# Side-chain chemistry at a nanobody interface with ChaB

The cation transport regulator ChaB presents a binder with a mixed chemical problem. At the site considered here, helices bearing aromatic and small nonpolar side chains adjoin strands and loops carrying charges of both signs. A partner has to cover the nonpolar surface while leaving the polar groups either paired or in water.

Target sequence: MPYKTNKDLPENVKNHLPKHAQDIFREAFNHAHEEYSDPSKRRDPDEELDTVCFKVAWAAVHNKYEKGEDKDWHRF

Starting nanobody: QLQLVESGGGLVQAGGSMRLSCAASRNDFIVVIGWHRQAPGKQRELVAKIVDDKTSYADSVKGRFTISRDNTKNTVYLQMNSLKVEDTAVYYCAAGVYNNADTYWGQGTQVTVSS

Backbone model:
Amino acid sequence: MPYKTNKDLPENVKNHLPKHAQDIFREAFNHAHEEYSDPSKRRDPDEELDTVCFKVAWAAVHNKYEKGEDKDWHRF
Amino acid sequence: QLQLVESGGGLVQAGGSMRLSCAASRNDFIVVIGWHRQAPGKQRELVAKIVDDKTSYADSVKGRFTISRDNTKNTVYLQMNSLKVEDTAVYYCAAGVYNNADTYWGQGTQVTVSS
Repeated sequence: MPYKTNKDLPENVKNHLPKHAQDIFREAFNHAHEEYSDPSKRRDPDEELDTVCFKVAWAAVHNKYEKGEDKDWHRF
Repeated sequence: QLQLVESGGGLVQAGGSMRLSCAASRNDFIVVIGWHRQAPGKQRELVAKIVDDKTSYADSVKGRFTISRDNTKNTVYLQMNSLKVEDTAVYYCAAGVYNNADTYWGQGTQVTVSS
């Protein structure tokens, strides 16, 4: 489990996401890290594990929330 | 920065079809992309999106609208069939990108469905 708590998250995640979005990021990253440790489960088996996990985590955040031009976060 | 440009809107009769296009200046950072719409006097609502090649739709458009993506052209499409007057709105393309909390929005394209 790469990120046990939100304090372990990268600075650009901690500094730019609200706490509940950080929770989503961390859960999605850790789940992807477990699942895609097997390269055959990745869409591109040559892609680095951490890159896959970051893409999944950011997708999960953007899937739930968006930061509009008004600078507010909006849940879907 | 990522730029999104919508096209394909206009006037269409109820029951008709229309296809919207959203051209992205790059696609290598996009993790979520989709369409929202805002009718006069209403809040903006999600219409359709693609997350990791999986599509999803608002209930009001399921079975009538189809979102698709052509990565060779950095373009996302919204095919709208069986259009209704209540589909009249400004349609916006929106994207979330890798390693960035911001959502990127296009300027919008007007779709008007007349009875």

Residues are numbered sequentially along each chain, not by an antibody scheme. All structures and outcomes below were predicted by computation, and none was measured in the laboratory.

In the starting model, all three of the nanobody's complementarity-determining regions (CDRs) met the helical stretch from target F54 to N63, while framework residues lay against target E66 and F76. Each round mutated the nanobody, starting from the best design so far, and was judged against that design.

## CDR1 and CDR3 around target H62

Round 1, V32->K in CDR1, was disfavored by the calculation. The valine had rested against target A59 and H62, whereas the lysine variant could not be placed reliably. A long, charged side chain probably suited this compact contact poorly.

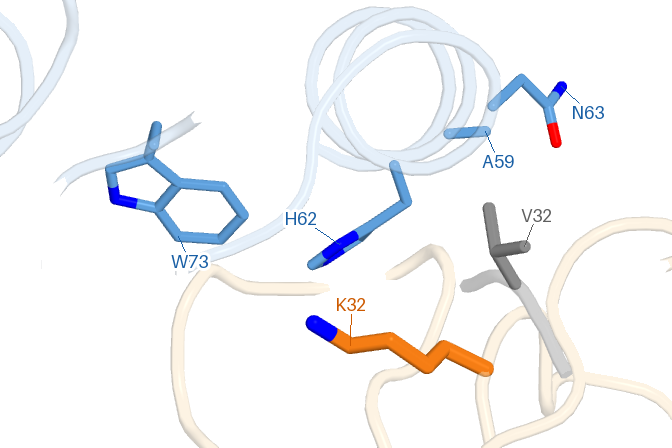
V32->K near target A59, H62 and N63, with the old side chain gray, the new one orange and target residues blue. These views use one predicted model apiece and draw its polar contacts as dashes; the text follows the consensus of the predictions, so the two can differ.

In round 2, G96->S in CDR3 was about neutral in silico and was not kept. Serine, like glycine, only grazed target H62. The nanobody shifted and traded contacts: its K49 gained a salt bridge to target E66, for example, while its V32 left target A59.

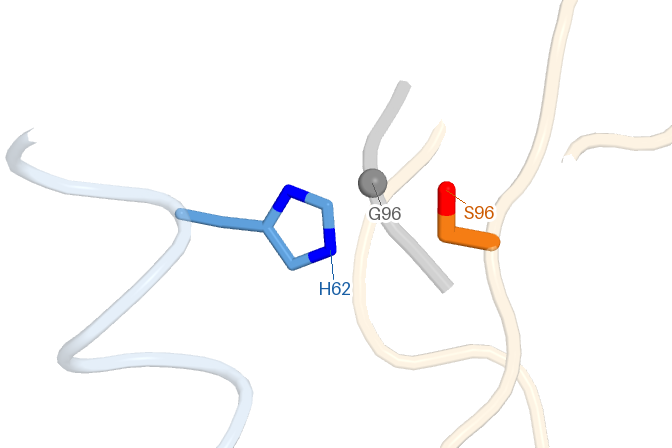
G96->S beside target H62.

Round 3 combined V32->P with N100->D in CDR3, and the predicted effect was negative. Both original residues had contacted target H62, N100 through a backbone hydrogen bond, and no dependable complex emerged without them. Either proline's restricted backbone or the added charge could have been responsible.

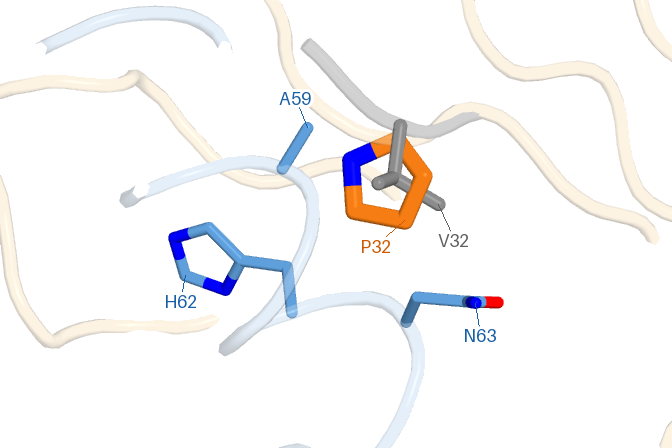
V32->P, laid onto the earlier design's pose, near target A59, H62 and N63.

With G96->T, the round 4 variant underperformed in silico. Glycine had sat at the fringe of target H62, and the threonine variant's placement was uncertain. Since serine was tolerated, the position may have had room for a small side chain but not a branched one.

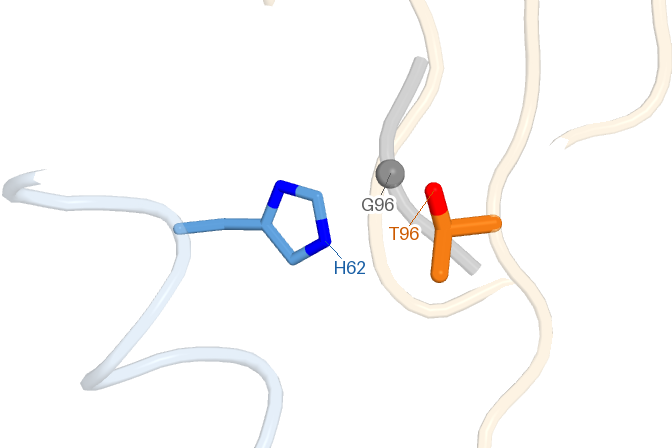
G96->T beside target H62.

Round 5 introduced F29->G in CDR1 with V97->L and A101->P in CDR3, a set favored by the calculation. Proline kept alanine's contact with target H16 and exchanged target W73 for W58, perhaps also stiffening the loop. Position 97 gave up a backbone hydrogen bond to target H62 for a light touch on W58, and position 29, previously without a steady partner, brushed target K55.

As the nanobody shifted, its K49 gained hydrogen bonds to the backbone of target H62 and Y65 and a salt bridge to E66, although CDR1 lost some packing. No single mutation could be credited, and all three were carried forward.

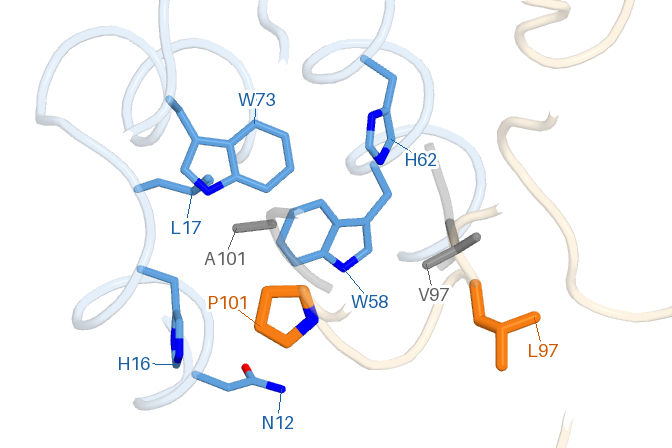
A101->P and V97->L among target N12, H16, W58, H62 and W73.

## The central helix and its charged flanks

For V32->Q, K54->S and N99->S in round 6, the predicted effect was strongly negative. Binder V32 had lain against target H62, while K54 in CDR2 and N99 in CDR3 had only skimmed target N63 and N12, respectively. The variant had no reliable placement. Earlier rounds made the valine's loss a plausible, though unproven, cause.

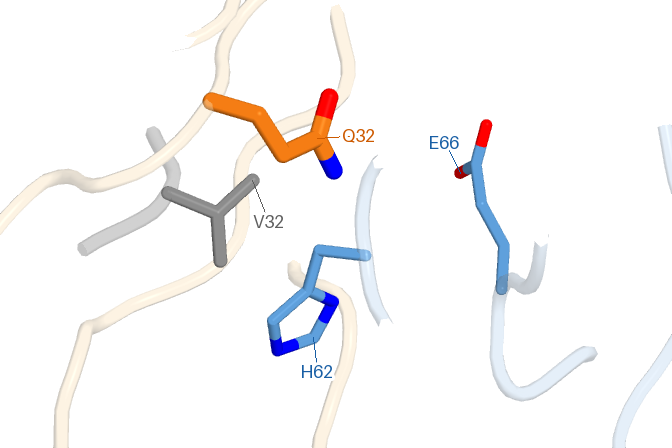
V32->Q near target H62 and E66.

Round 7, comprising D52->G, L97->F and Y98->L, was heavily disfavored. D52 in CDR2 had formed a salt bridge with target R43. Y98 in CDR3 had covered target T51, F54 and K55 and made a backbone hydrogen bond to W58, which binder L97 scarcely reached. No convincing complex remained, possibly because a charge pair and a broad aromatic contact disappeared together.

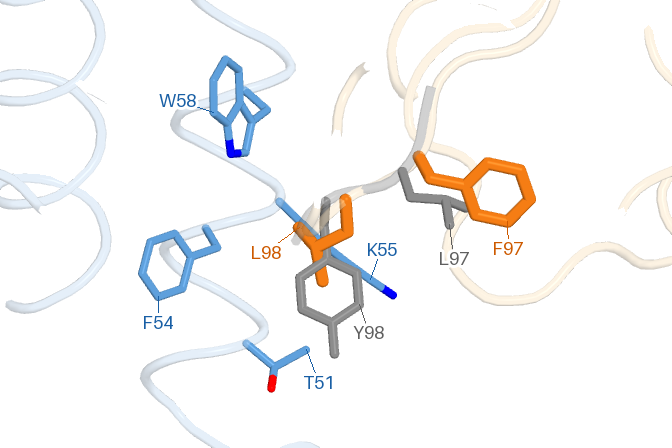
Y98->L and L97->F against target T51, F54, K55 and W58.

The round 8 variant, carrying K49->V, N100->Q and P101->V, underperformed in silico. In the shifted complex, binder Q100 made a backbone hydrogen bond to target H62, and V101 added target K67 and W73 to proline's partners. In CDR2, however, valine lost lysine's bonds to target H62, Y65 and E66 and only brushed N63 and F76. The added CDR3 contacts apparently did not make up for that polar network.

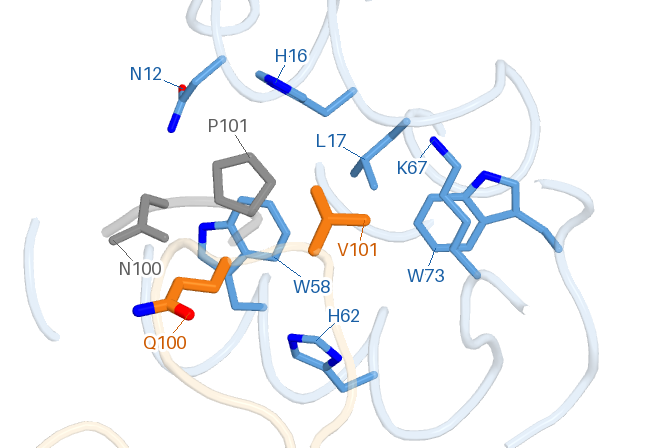
P101->V and N100->Q among target H16, W58, H62, K67 and W73.

Round 9 paired D53->K in CDR2 with L97->I and was disfavored by the calculation. An aspartate at the edge of target R43 became a lysine pressed against it, bringing two positive charges together. Binder I97 gained a backbone hydrogen bond to target H62, but the nanobody moved and its K49 lost its bonds to target H62, Y65 and E66. Repulsion and rearrangement may both have contributed.

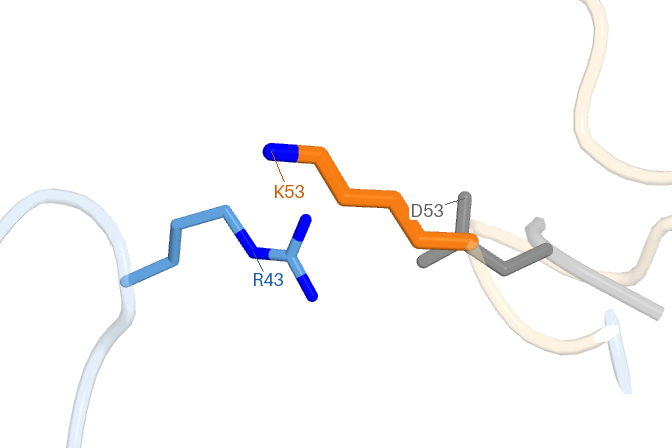
D53->K beside target R43.

V32->Y and N100->W, in round 10, had a large negative predicted effect. Valine had contacted target H62, and asparagine had lightly touched target N12 and W58. With bulky rings at both positions the nanobody could not be positioned with confidence, which suggested crowding at one or both.

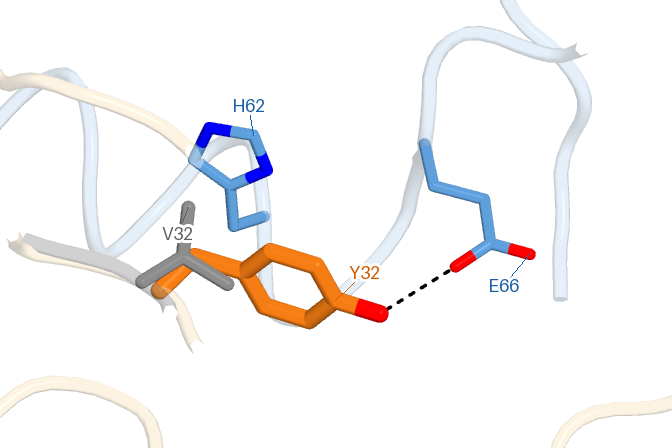
V32->Y near target H62 and E66.

In round 11, D52->G with L97->I underperformed by a wide margin in silico. Isoleucine again made the backbone hydrogen bond to target H62, but glycine offered nothing in place of the salt bridge to target R43, and framework L46 left target F76. The missing charge pair was the likeliest explanation, consistent with round 7, although D52->G was not tested alone.

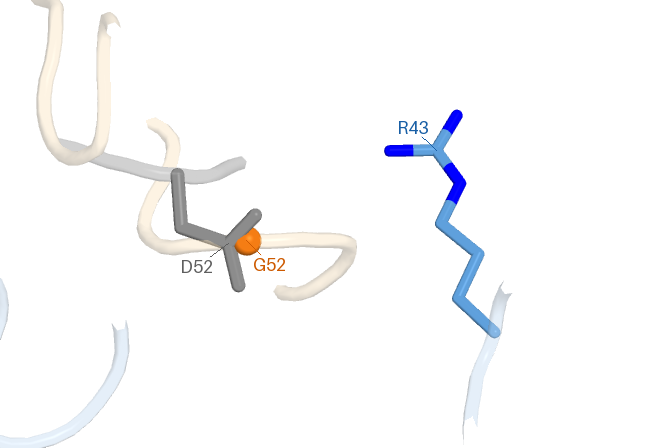
D52->G beside target R43.

## CDR2 against target N63, E66 and F76

Round 12 made one CDR2 mutation, S56->N, and the predicted effect was positive. Serine had hardly reached target F76, whereas the larger asparagine settled against it, even as binder L46 lost its own contact there. The extra reach probably helped to cover the aromatic ring. This variant became the best design so far.

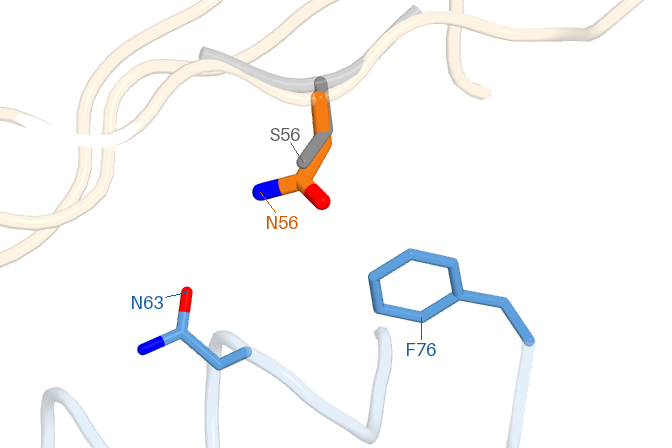
S56->N near target N63 and F76.

The calculation strongly disfavored K49->Y in round 13. Lysine had lain along target F76 while bonding to E66 and the backbone of H62 and Y65, and the tyrosine variant yielded no trustworthy arrangement. A rigid, neutral ring presumably could not replace a flexible chain whose charged tip donates several hydrogen bonds.

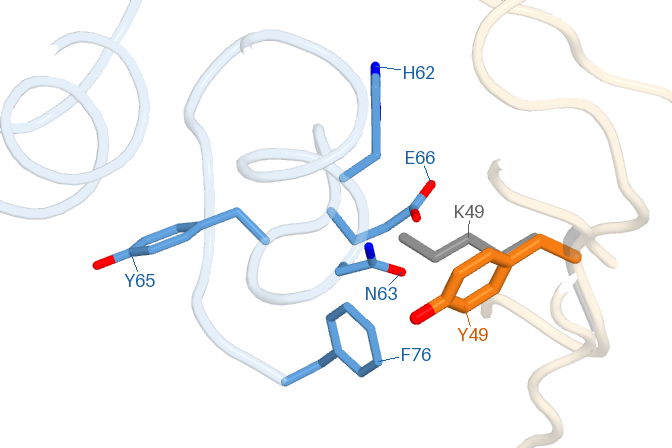
K49->Y, laid onto the earlier design's pose, among target H62, Y65, E66 and F76.

Round 14 joined N56->F to N100->G and far outperformed the best design so far in silico. Phenylalanine retained the contact with target F76 and extended it to N63, plausibly because a broad ring suited this partly aromatic surface. Glycine, like asparagine, only grazed target N12 and W58, but its flexibility may have allowed the new backbone hydrogen bond from binder N99 to target N12.

Elsewhere, binder V51 left target N63, and binder D28 approached the like charge of target E47. Both mutations were kept, their separate contributions unresolved.

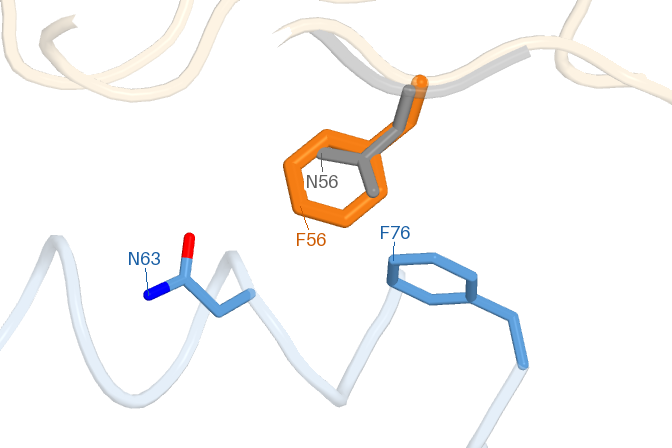
N56->F near target N63 and F76.

In round 15, K49->F and F56->W were sharply disfavored. The first removed the charged group that had bonded to target H62, Y65 and E66, and the second enlarged the ring against target N63 and F76. The variant's placement was uncertain. Given round 13, losing lysine may have sufficed, so tryptophan could not be judged separately.

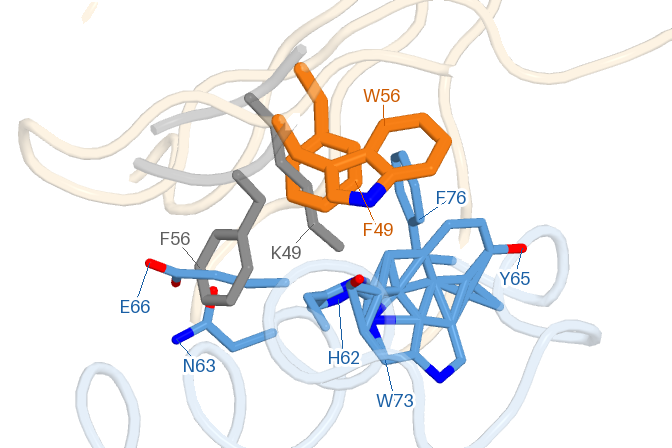
K49->F and F56->W among target H62, N63, Y65, E66 and F76.

## The helix face at A59 and the strand at K67

The predicted effect of V32->Y, V51->F and N99->A in round 16 was strongly negative. Both valines had contacted target H62, with V51 in CDR2 also meeting target A59, and binder N99 had made a backbone hydrogen bond to target N12. No reliable complex was obtained, perhaps because two aromatic rings overfilled the space beside the helix.

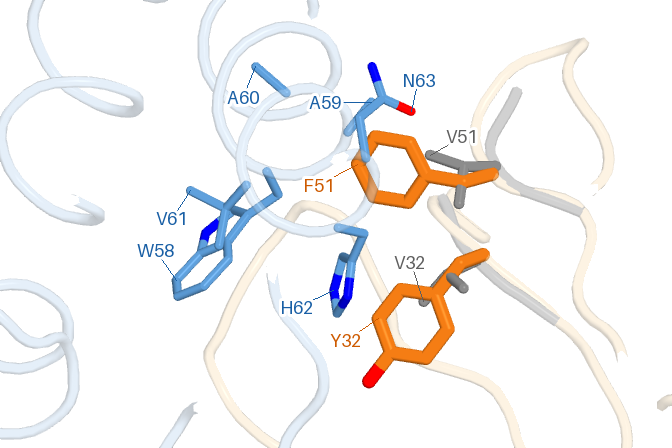
V51->F and V32->Y, laid onto the earlier design's pose, along the target helix from W58 to N63.

Round 17 lengthened a CDR3 side chain through D102->E, and the variant greatly underperformed in silico. Glutamate formed a salt bridge with target K67, which aspartate had scarcely touched, so the local contact did not explain the result. The cost may have come from an accompanying shift, in which framework R44 and L46 lost their packing against target E69 and E66, respectively.

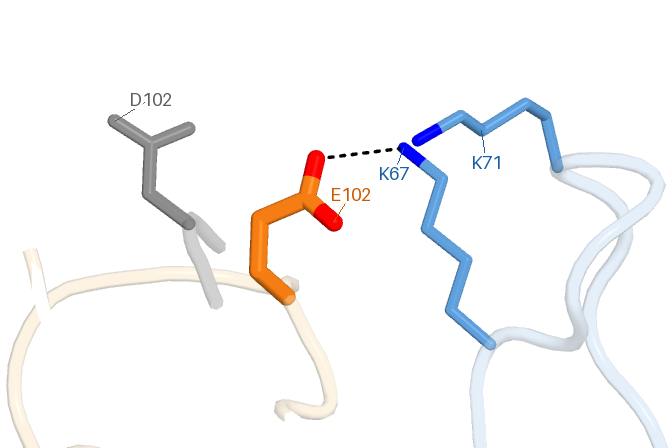
D102->E near target K67 and K71.

## The interface as a whole

The best design overall came from round 14 and far outperformed the starting nanobody in silico. It carried F29->G, S56->F, V97->L, N100->G and A101->P, and its interface was predicted with confidence.

Final sequence: QLQLVESGGGLVQAGGSMRLSCAASRNDGIVVIGWHRQAPGKQRELVAKIVDDKTFYADSVKGRFTISRDNTKNTVYLQMNSLKVEDTAVYYCAAGLYNGPDTYWGQGTQVTVSS

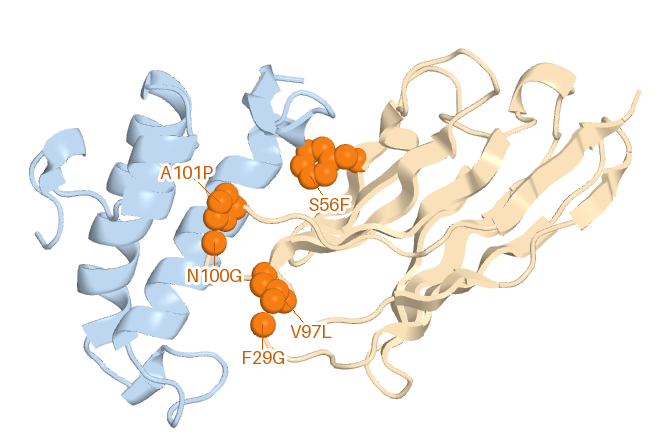
The final complex, with ChaB pale blue, the nanobody pale orange and side chains that differ from the start as orange spheres.

Against ChaB, the predictions favored a binder with two well-placed charges in CDR2: lysine at 49, engaging target E66 and the nearby backbone, and aspartate at 52, opposite target R43. They favored compact nonpolar residues at 32 and 51 beside target H62, with aromatic rings at 56 against target N63 and F76 and at 98 over target T51, F54 and K55. The preferred CDR3 was small at 96 and 100 and set proline at 101 against target H16 and W58. Several of these preferences rested only on mutations made in combination.

The calculations argued against long or bulky replacements at 32, neutral residues at 49, branching at 96 and, more tentatively, a positive charge beside target R43. They also disfavored glutamate at 102, suggesting that a new salt bridge is worth little if the rest of the interface has to move to accommodate it.